The target is S-ribosylhomocysteine lyase from the Terrabacteria group.

Target sequence: MKKEVTVESFELDHTIVKAPYIRLISEEVGPKGDIITNFDIRLIQPNENAMDTAGLHTIEHLLAKLIRQRIDGLIDCSPFGCRTGFHMIMWGKQDSEKIAQVIKSSLEEIAEGITWEDVPGTTIESCGNYKDHSLHSAKEWAKLILSQGISTDAFERKPI

Starting nanobody, numbered sequentially along its chain: QVQLVESGGGLVQPGGSLRLSCVASGFTISGQAFNWFRQAPGKEREFVAGVGKRPDFTYYADSVKGRFTVSRDDAKNTVYLQMNSLKPEDTGVYYCKREISYTEEELWGQGTQVTVSS

Modelled complex:
């Protein structure tokens, strides 16, 4: 008898969340005891808006650098296909407040401290769509998200 | 040998201060992130403070915000926890931890005892 395949993202009711937030999705325990922690970094209110592709792409590249400059254990931070946030995957057990501080600090640097020269991976060799970038859009999204406040809870706003 | 060694604990009156040190040996702390945890008798180990790979990225448990300051000195291969306005509920064994990464398991020190009592 085969179990029906389930996907956690499809079990979330996107109509009751209140972005921006950090949500712990799961802690996966491997056969040798290693822990992988998954986070939903939801920056845009689902079904109300979405980041433009160029802004999102630039934020993706910047977060790849800025998160790694702040903490160890990042496996990946990849955008959702719906362009409302990022899937963040970490080695080890992780605290949601720490992750929220990492994201907030990274967005603050994007908003006020990044120039185009700081954006990694913008060449035809280093990027699969190197022309699809906008630092201006990335900064405007960062400012908007920060003005709304990043919550450590997906359902009841607890902004940091 | 790769290890973390905490020191600076002791007996202090409420309202007092202590500075803990966590000295790394066998590796350099540059490029790695660290946490402080504590454990009171009969309780689970709880997070206290963290300092990221950048010295300016720090974060704290709510119970210690405004009273404790975590810092690092990469040249001395040492992480610090400055504890001010100590309360009896701060009593416990304080542990330094190196965060897990792709290539390194987490690493714990042996701990240093802090006792806050009148």
């Amino acid at each position: 008898m085969k179990k029906e395949v389930t996907v956690e993202s499809f079990e979330l009711d996107h109509t009751i969340v209140k972005a921006p937030y950090i949500r712990l999705i799961s802690e996966e325990v491997g056969p040798k005891g290693d822990i992988i922690t998954n986070f939903d970094i939801r920056l845009i209110q689902p079904n109300e808006n979405a980041m433009d592709t160029a802004g999102l792409h630039t934020i993706e590249h910047l977060l790849a650098k800025l998160i790694r400059q702040r903490i160890d254990g990042l496996i990946d931070c990849s955008p959702f296909g719906c362009r409302t946030g990022f899937h963040m995957i970490m080695w080890g057990k992780q605290d949601s407040e720490k992750i929220a501080q990492v994201i907030k600090s990274s967005l603050e640097e994007i908003a006020e401290g990044i120039t185009w020269e700081d954006v990694p991976g913008t060449t035809i060799e280093s990027c699969g769509n190197y022309k699809d970038h906008s630092l201006h859009s990335a900064k405007e999204w960062a400012k908007l998200i920060l003005s709304q406040g990043i919550s450590t809870d997906a359902f009841e706003r607890k902004p940091i | 040998q790769v290890q973390l060694v905490e020191s600076g604990g002791g007996l202090v009156q409420p309202g007092g201060s202590l500075r803990l040190s966590c000295v790394a040996s066998g590796f350099t702390i540059s490029g790695q992130a660290f946490n402080w945890f504590r454990q009171a008798p009969g309780k689970e180990r709880e997070f206290v403070a963290g300092v990221g790979k950048r010295p300016d990225f720090t974060y704290y448990a709510d119970s210690v915000k405004g009273r404790f300051t975590v810092s690092r000195d990469d040249a001395k291969n040492t992480v610090y926890l400055q504890m001010n306005s100590l309360k009896p509920e701060d009593t416990g064994v304080y542990y330094c931890k190196r965060e897990i990464s792709y290539t390194e398991e987490e690493l714990w020190g042996q701990g240093t005892q802090v006792t806050v009592s009148s």

All structures and binding outcomes here are computed predictions, with no measured affinities behind them.

## Mutant 1: Y102S

Y102S, in the binder's CDR3, gives a better predicted binder than the starting design. The tyrosine lies against W91, on a target strand, whereas the small serine only grazes it. Binder K53 also stops packing against target R68. These losses do not explain the improvement. Y102S is carried forward.

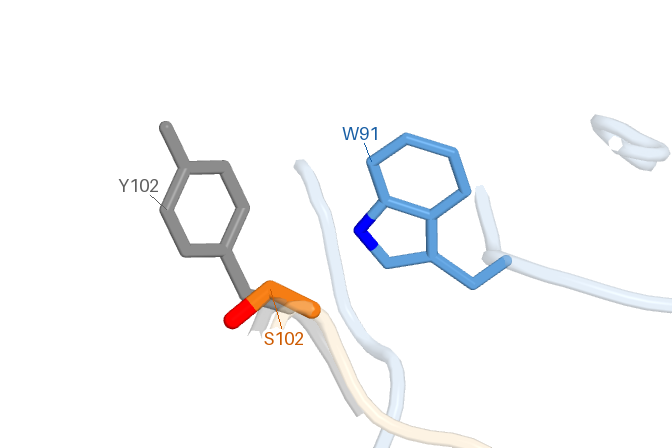
Y102S beside target W91, with the old side chain gray, the new one orange and target residues blue. Dashes in these pictures mark polar contacts in a single prediction; some don't hold up in repeat predictions, and the text doesn't count them.

## Mutant 2: G31R and Y59W

With G31R in CDR1 and Y59W in CDR2, the mutant is a much poorer predicted binder than the best design so far. The arginine, like the glycine, hardly reaches target D72, so its charge finds no salt bridge. Tryptophan keeps the tyrosine's packing against the target helix at K98 and Q101, while binder R54 loses its packing on target Q69. Either bulkier side chain could be responsible, and neither is kept.

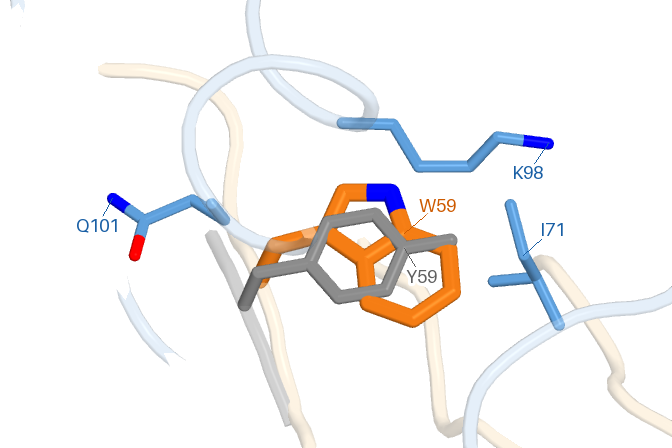
Y59W with target I71, K98 and Q101.

## Mutant 3: F57M and E99R

Predicted binding is far poorer with F57M in CDR2 and E99R in CDR3, and the mutant has no reliable pose. Before the edits, binder F57 rests on target R70, Q101, V102 and S105, and binder E99 forms a salt bridge with target K98. Arginine would replace that attraction with repulsion, a plausible cause, though the loss of the aromatic ring may also matter.

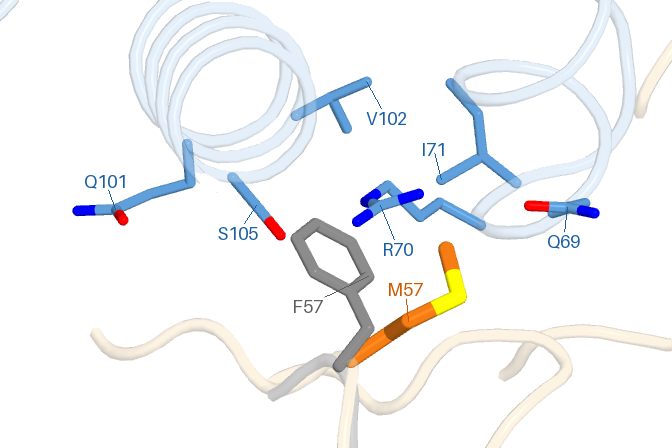
F57M laid onto the earlier pose, with target R70, Q101, V102 and S105.

## Mutant 4: I100P

I100P alone, in CDR3, makes a much poorer predicted binder. The isoleucine packs against target W91 and G92, while the proline leaves them and only brushes target D72. The loop seems to give up a hydrophobic contact and get little in return, so the best design so far still carries only Y102S.

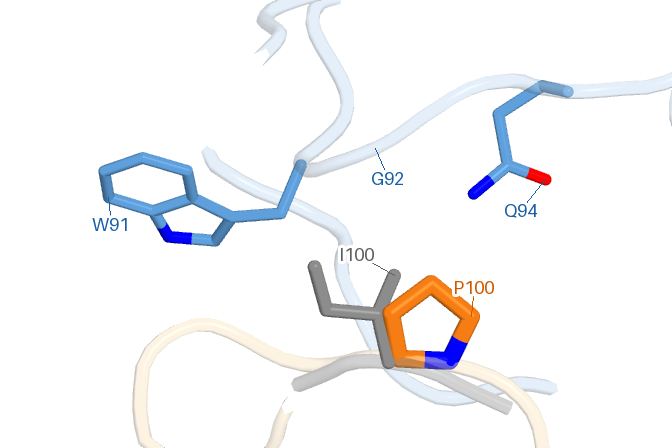
I100P with target W91, G92 and Q94.

## Mutant 5: I100P and S102R

Pairing I100P with S102R yields a far better predicted binder than the best design so far. The pose shifts, and binder P100 now makes a backbone-to-backbone hydrogen bond with target G73. R102 packs on target W91, which the serine scarcely reached; arginine's long chain and flat, charged tip suit an aromatic ring.

In CDR1, A33 gains packing on target I71, and N35 both packs against and hydrogen-bonds to target K98. Binder K53 gives up its packing on target Q69 and I71 and its backbone bond with R70. Only the arginine separates this mutant from mutant 4, so it may make up for the isoleucine's lost contact with W91. S102R is not tested without the proline, and both edits are carried forward.

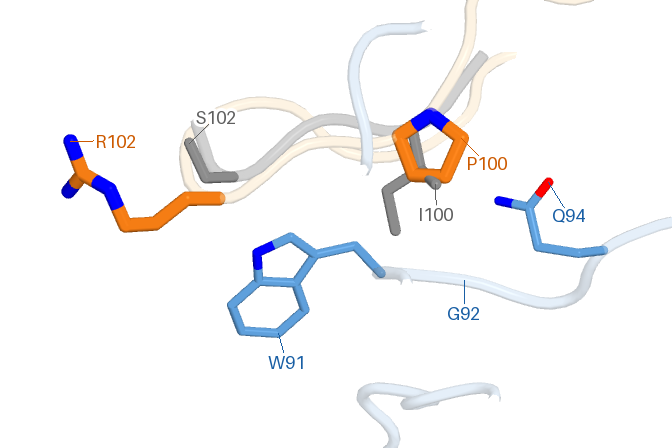
I100P and S102R with target W91, G92 and Q94.

## Mutant 6: G31S and Y59F

G31S with Y59F is a much poorer predicted binder, and its placement on the target is uncertain. Binder G31 makes only a glancing contact with target D72. Binder Y59, in the shifted pose, hydrogen-bonds to the backbone of target R70 and packs on R70, Q101 and V102. Phenylalanine lacks the hydroxyl for that bond, although this pair cannot separate the two edits.

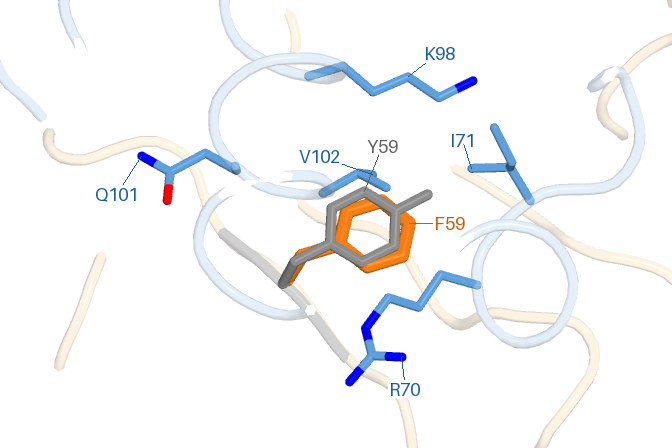
Y59F laid onto the earlier pose, with target R70, Q101 and V102.

## Mutant 7: S101Y and R102W

Two aromatic edits in CDR3, S101Y and R102W, leave a far poorer predicted binder. The new side chains keep the same target partners, D72 and W91 respectively, but the pose moves. Binder A33 loses its packing on target I71 and its backbone hydrogen bond to D72, and binder N35 loses its bond to target K98. Binder K53 gains contacts with target R70 and I71, which apparently do not compensate.

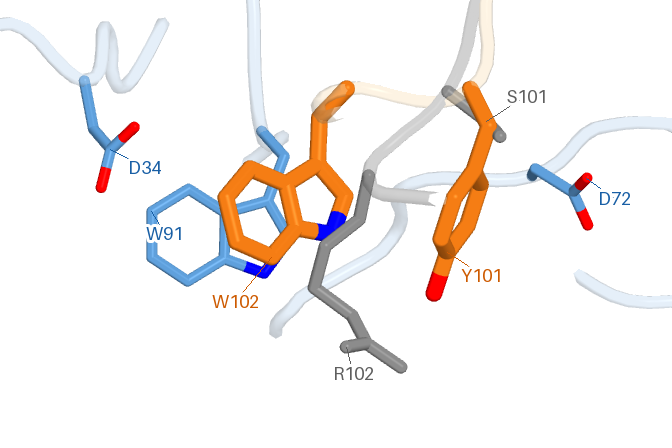
S101Y and R102W with target D34, D72 and W91, the old binder laid onto the new pose.

## Mutant 8: F57W and Y59G

The CDR2 pair F57W and Y59G is a much poorer predicted binder, with no dependable pose. Binder F57 packs on target Q69 and R70, where tryptophan would need more room. Glycine at binder position 59 removes both the ring and the hydroxyl that engage the target. Either change could unseat the loop.

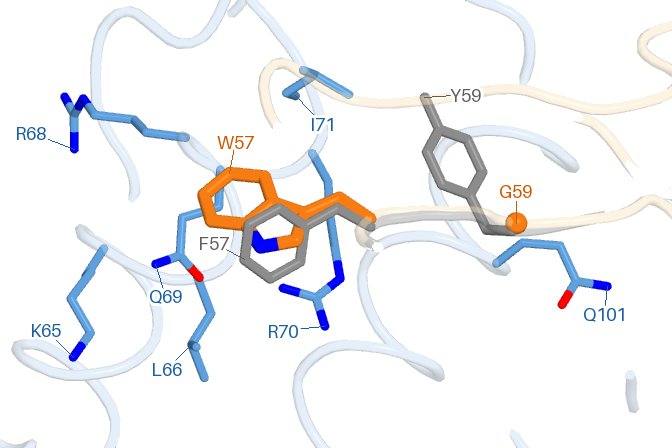
F57W and Y59G laid onto the earlier pose, with target Q69, R70, I71 and Q101.

## Mutant 9: G52N and Y59P

G52N and Y59P, both in CDR2, also make a far poorer predicted binder that cannot be placed with confidence. Binder G52 lightly touches target Q69 and R70, and asparagine may crowd them. Proline cannot supply the tyrosine's hydrogen bond to the target R70 backbone, and it may distort the binder's strand.

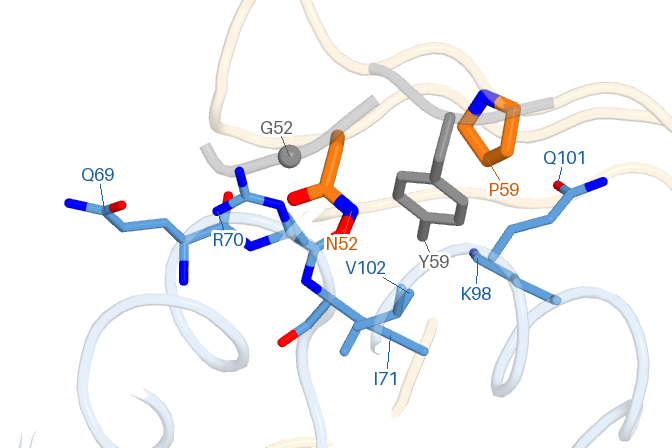
G52N and Y59P with target Q69, R70, Q101 and V102.

## Mutant 10: G52A and S101Y

A much poorer predicted binder results from G52A with S101Y, and no trustworthy pose emerges. Alanine adds just a methyl group near target Q69 and R70, while tyrosine puts a large ring where serine fits against target D72. S101Y also appears in mutant 7, which makes it a suspect without clearing G52A.

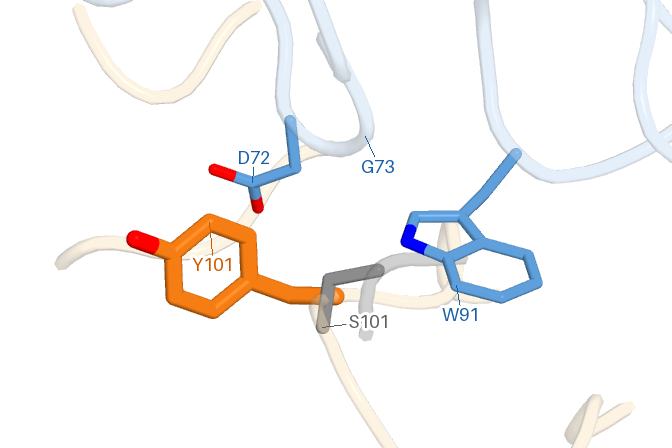
S101Y with target D72, G73 and W91.

## Mutant 11: Q32I and E99M

With Q32I in CDR1 and E99M in CDR3, predicted binding is far poorer and the pose is unresolved. Binder Q32 has only marginal contact with target D72. Binder E99 does more, packing on target I71, hydrogen-bonding to the D72 backbone and forming a salt bridge with K98. Methionine has a similar length but no carboxylate, so losing those polar interactions is the likelier cause.

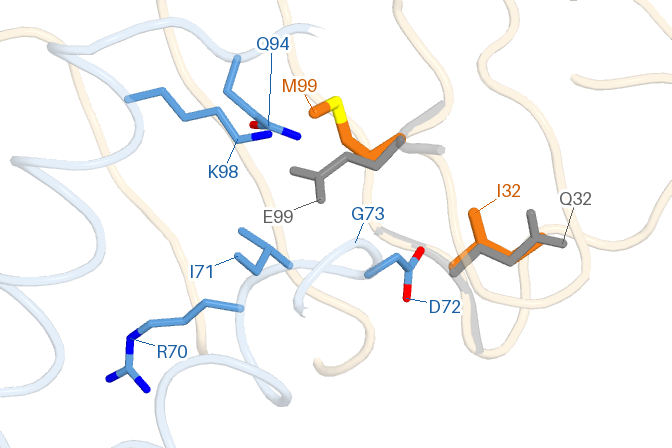
Q32I and E99M laid onto the earlier pose, with target I71, D72 and K98.

## Mutant 12: A33K

The single CDR1 edit A33K produces a much poorer predicted binder with no settled pose. The alanine packs on target I71 while its backbone hydrogen-bonds to target D72. Although lysine could in principle pair with that aspartate, its long side chain probably does not fit where the two chains come so close.

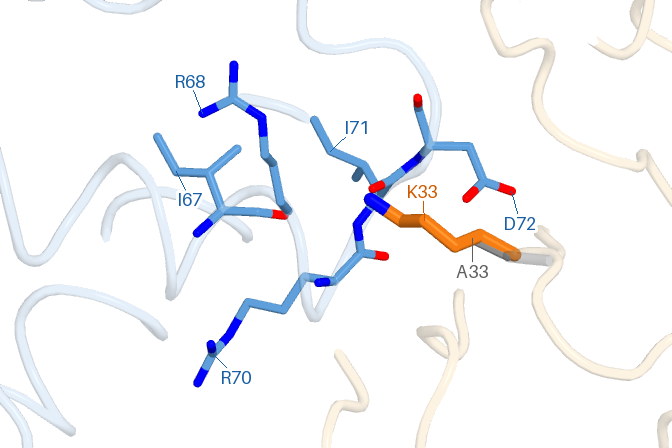
A33K laid onto the earlier pose, with target R70, I71 and D72.

## Mutant 13: S101T

Conservative as it is, S101T makes a far poorer predicted binder. Threonine still packs on target D72, but binder E99 loses its packing on target I71 and its bond to the D72 backbone. Binder N35 no longer packs on target K98 either. The extra methyl group may nudge CDR3 enough to disturb these contacts.

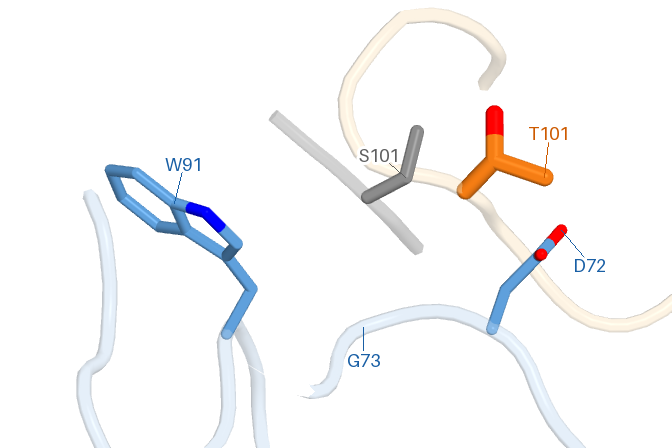
S101T with target D72, G73 and W91.

## Mutant 14: Y59F

On its own, Y59F is a much poorer predicted binder. Without the hydroxyl, the hydrogen bond to the target R70 backbone disappears, and the ring packs on target K98 and Q101 instead of R70, Q101 and V102. Binder N35 loses its hold on target K98, and framework F37 leaves target D95. New packing by binder K53 on target D72 and binder E99 on target K98 does not offset this. The hydroxyl appears to anchor the ring, and its loss could be enough to account for mutant 6.

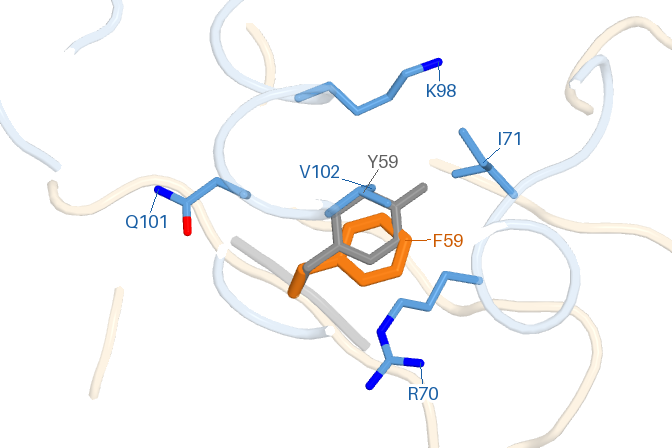
Y59F with target R70, K98, Q101 and V102.

## Mutant 15: E99D and R102G

Together, E99D and R102G in CDR3 give a far poorer predicted binder. Aspartate keeps the salt bridge with target K98 and the bond to the D72 backbone, and packs on D72 in place of I71. Glycine all but abandons target W91, and binder N35 loses its contacts with target K98. The lost arginine packing may matter, but the pair does not isolate it.

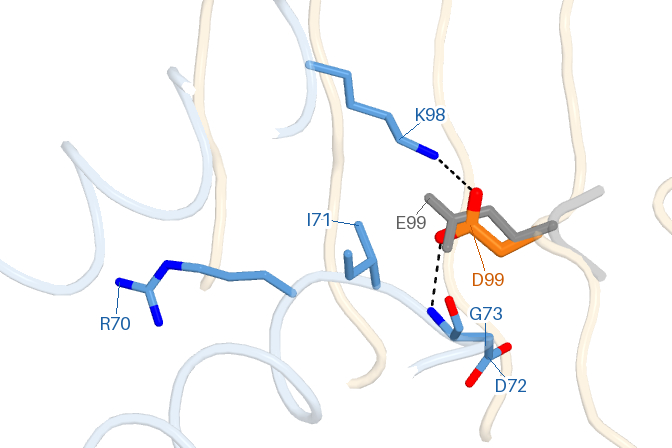
E99D with target I71, D72 and K98.

## Mutant 16: S101A

S101A is a much poorer predicted binder as well. Alanine still packs on target D72, yet the pose shifts as in mutant 7: binder A33 loses target I71 and D72, binder N35 loses its bond to target K98, and binder K53 moves onto target R70 and I71. Since alanine and threonine both fare badly, the position seems to need serine's hydroxyl and small size together, though no hydrogen bond from it to the target is seen.

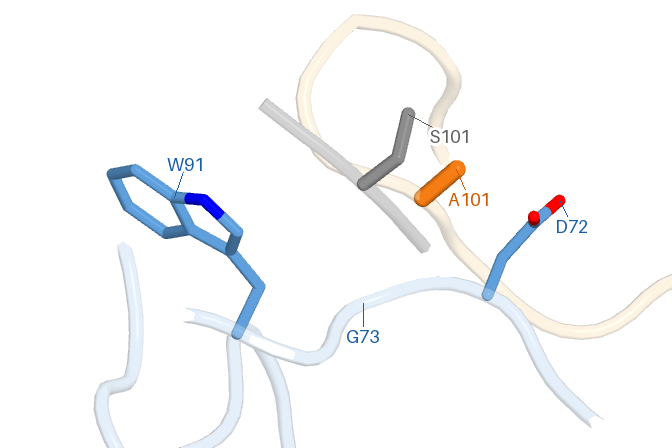
S101A with target D72, G73 and W91.

## Mutant 17: A33G and K97Y

Combining A33G with the CDR3 edit K97Y gives a far poorer predicted binder, without a credible pose. Glycine removes the methyl group that rests on target I71 and may loosen CDR1. Tyrosine removes the like-charge pairing between binder K97 and target K98, but adds a bulky ring. Any electrostatic relief is outweighed, and the cost cannot be assigned to one edit.

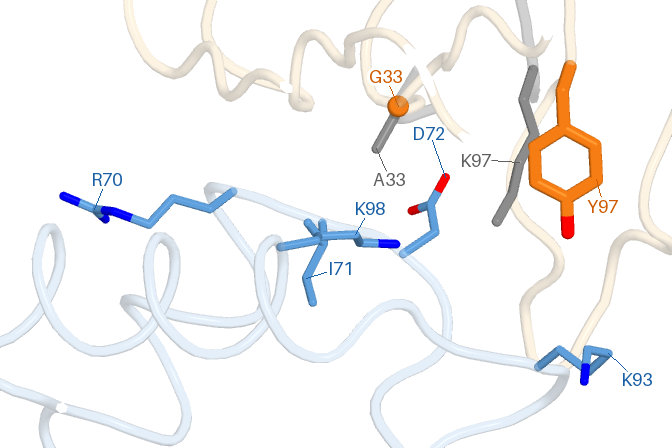
A33G and K97Y with target I71, D72 and K98.

## Mutant 18: F57L and E99D

F57L with E99D is a better predicted binder than the best design so far. Leucine keeps the phenylalanine's packing on target Q69 and R70, and binder K53 regains packing on Q69. Aspartate retains the salt bridge with target K98 and the bond to the D72 backbone. It trades packing on I71 for D72, despite their like charges. Neither edit can be credited alone, but E99D is evidently tolerated here, which points toward R102G as the problem in mutant 15. Both edits are kept.

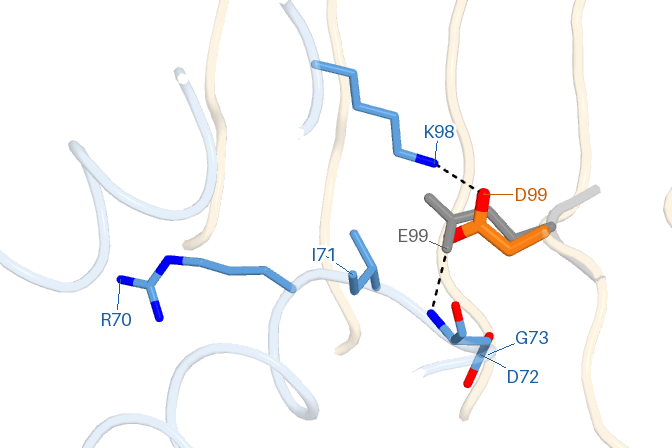
E99D with target R70, I71, D72, G73 and K98.

## The overall best design

Mutant 18 is the overall best and a far better predicted binder than the start, with a confidently modelled interface. It differs from the start by F57L, E99D, I100P and Y102R.

Final sequence: QVQLVESGGGLVQPGGSLRLSCVASGFTISGQAFNWFRQAPGKEREFVAGVGKRPDLTYYADSVKGRFTVSRDDAKNTVYLQMNSLKPEDTGVYYCKRDPSRTEEELWGQGTQVTVSS

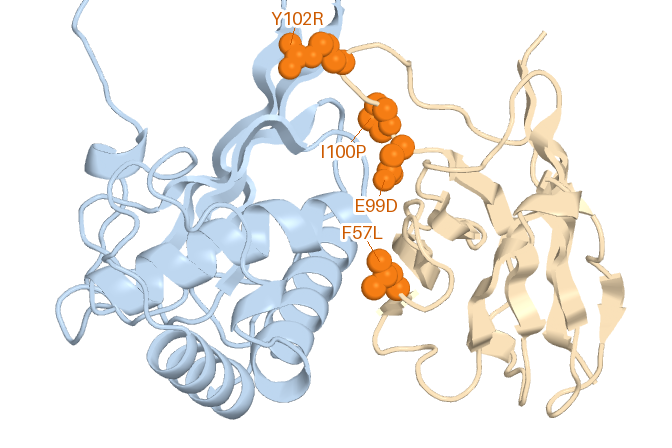
The final complex, with the target pale blue, the binder pale orange and side chains that differ from the start as orange spheres.

## What this target wants

The predictions favor a close fit along target R68 to G73, with many hydrogen bonds to its backbone. On the binder, that means a small alanine at 33, tyrosine with its hydroxyl at 59, and serine at 101. Position 57 accepts leucine or phenylalanine against target Q69 and R70, while binder K53 forms a salt bridge with target D72.

For target K98, the predictions favor an acidic side chain at binder position 99, supported by binder N35. For target W91, they favor arginine at binder position 102, paired with a proline at 100 whose backbone bonds to target G73. Framework residues F37, F47, Y60, D62 and K65, never edited here, extend the modelled interface across target D95, E97, K98 and Q101.

The changes to avoid are lysine at binder position 33, replacing Y59 or S101 even conservatively, and introducing P100 without R102. Removing the acid at 99 or the glycines at 31 and 52 also accompanies poorer predicted binding, though only in paired edits. Across the series, mutants that lose the hydrogen bond from binder N35 to target K98 are poorer predicted binders even when they gain contacts elsewhere.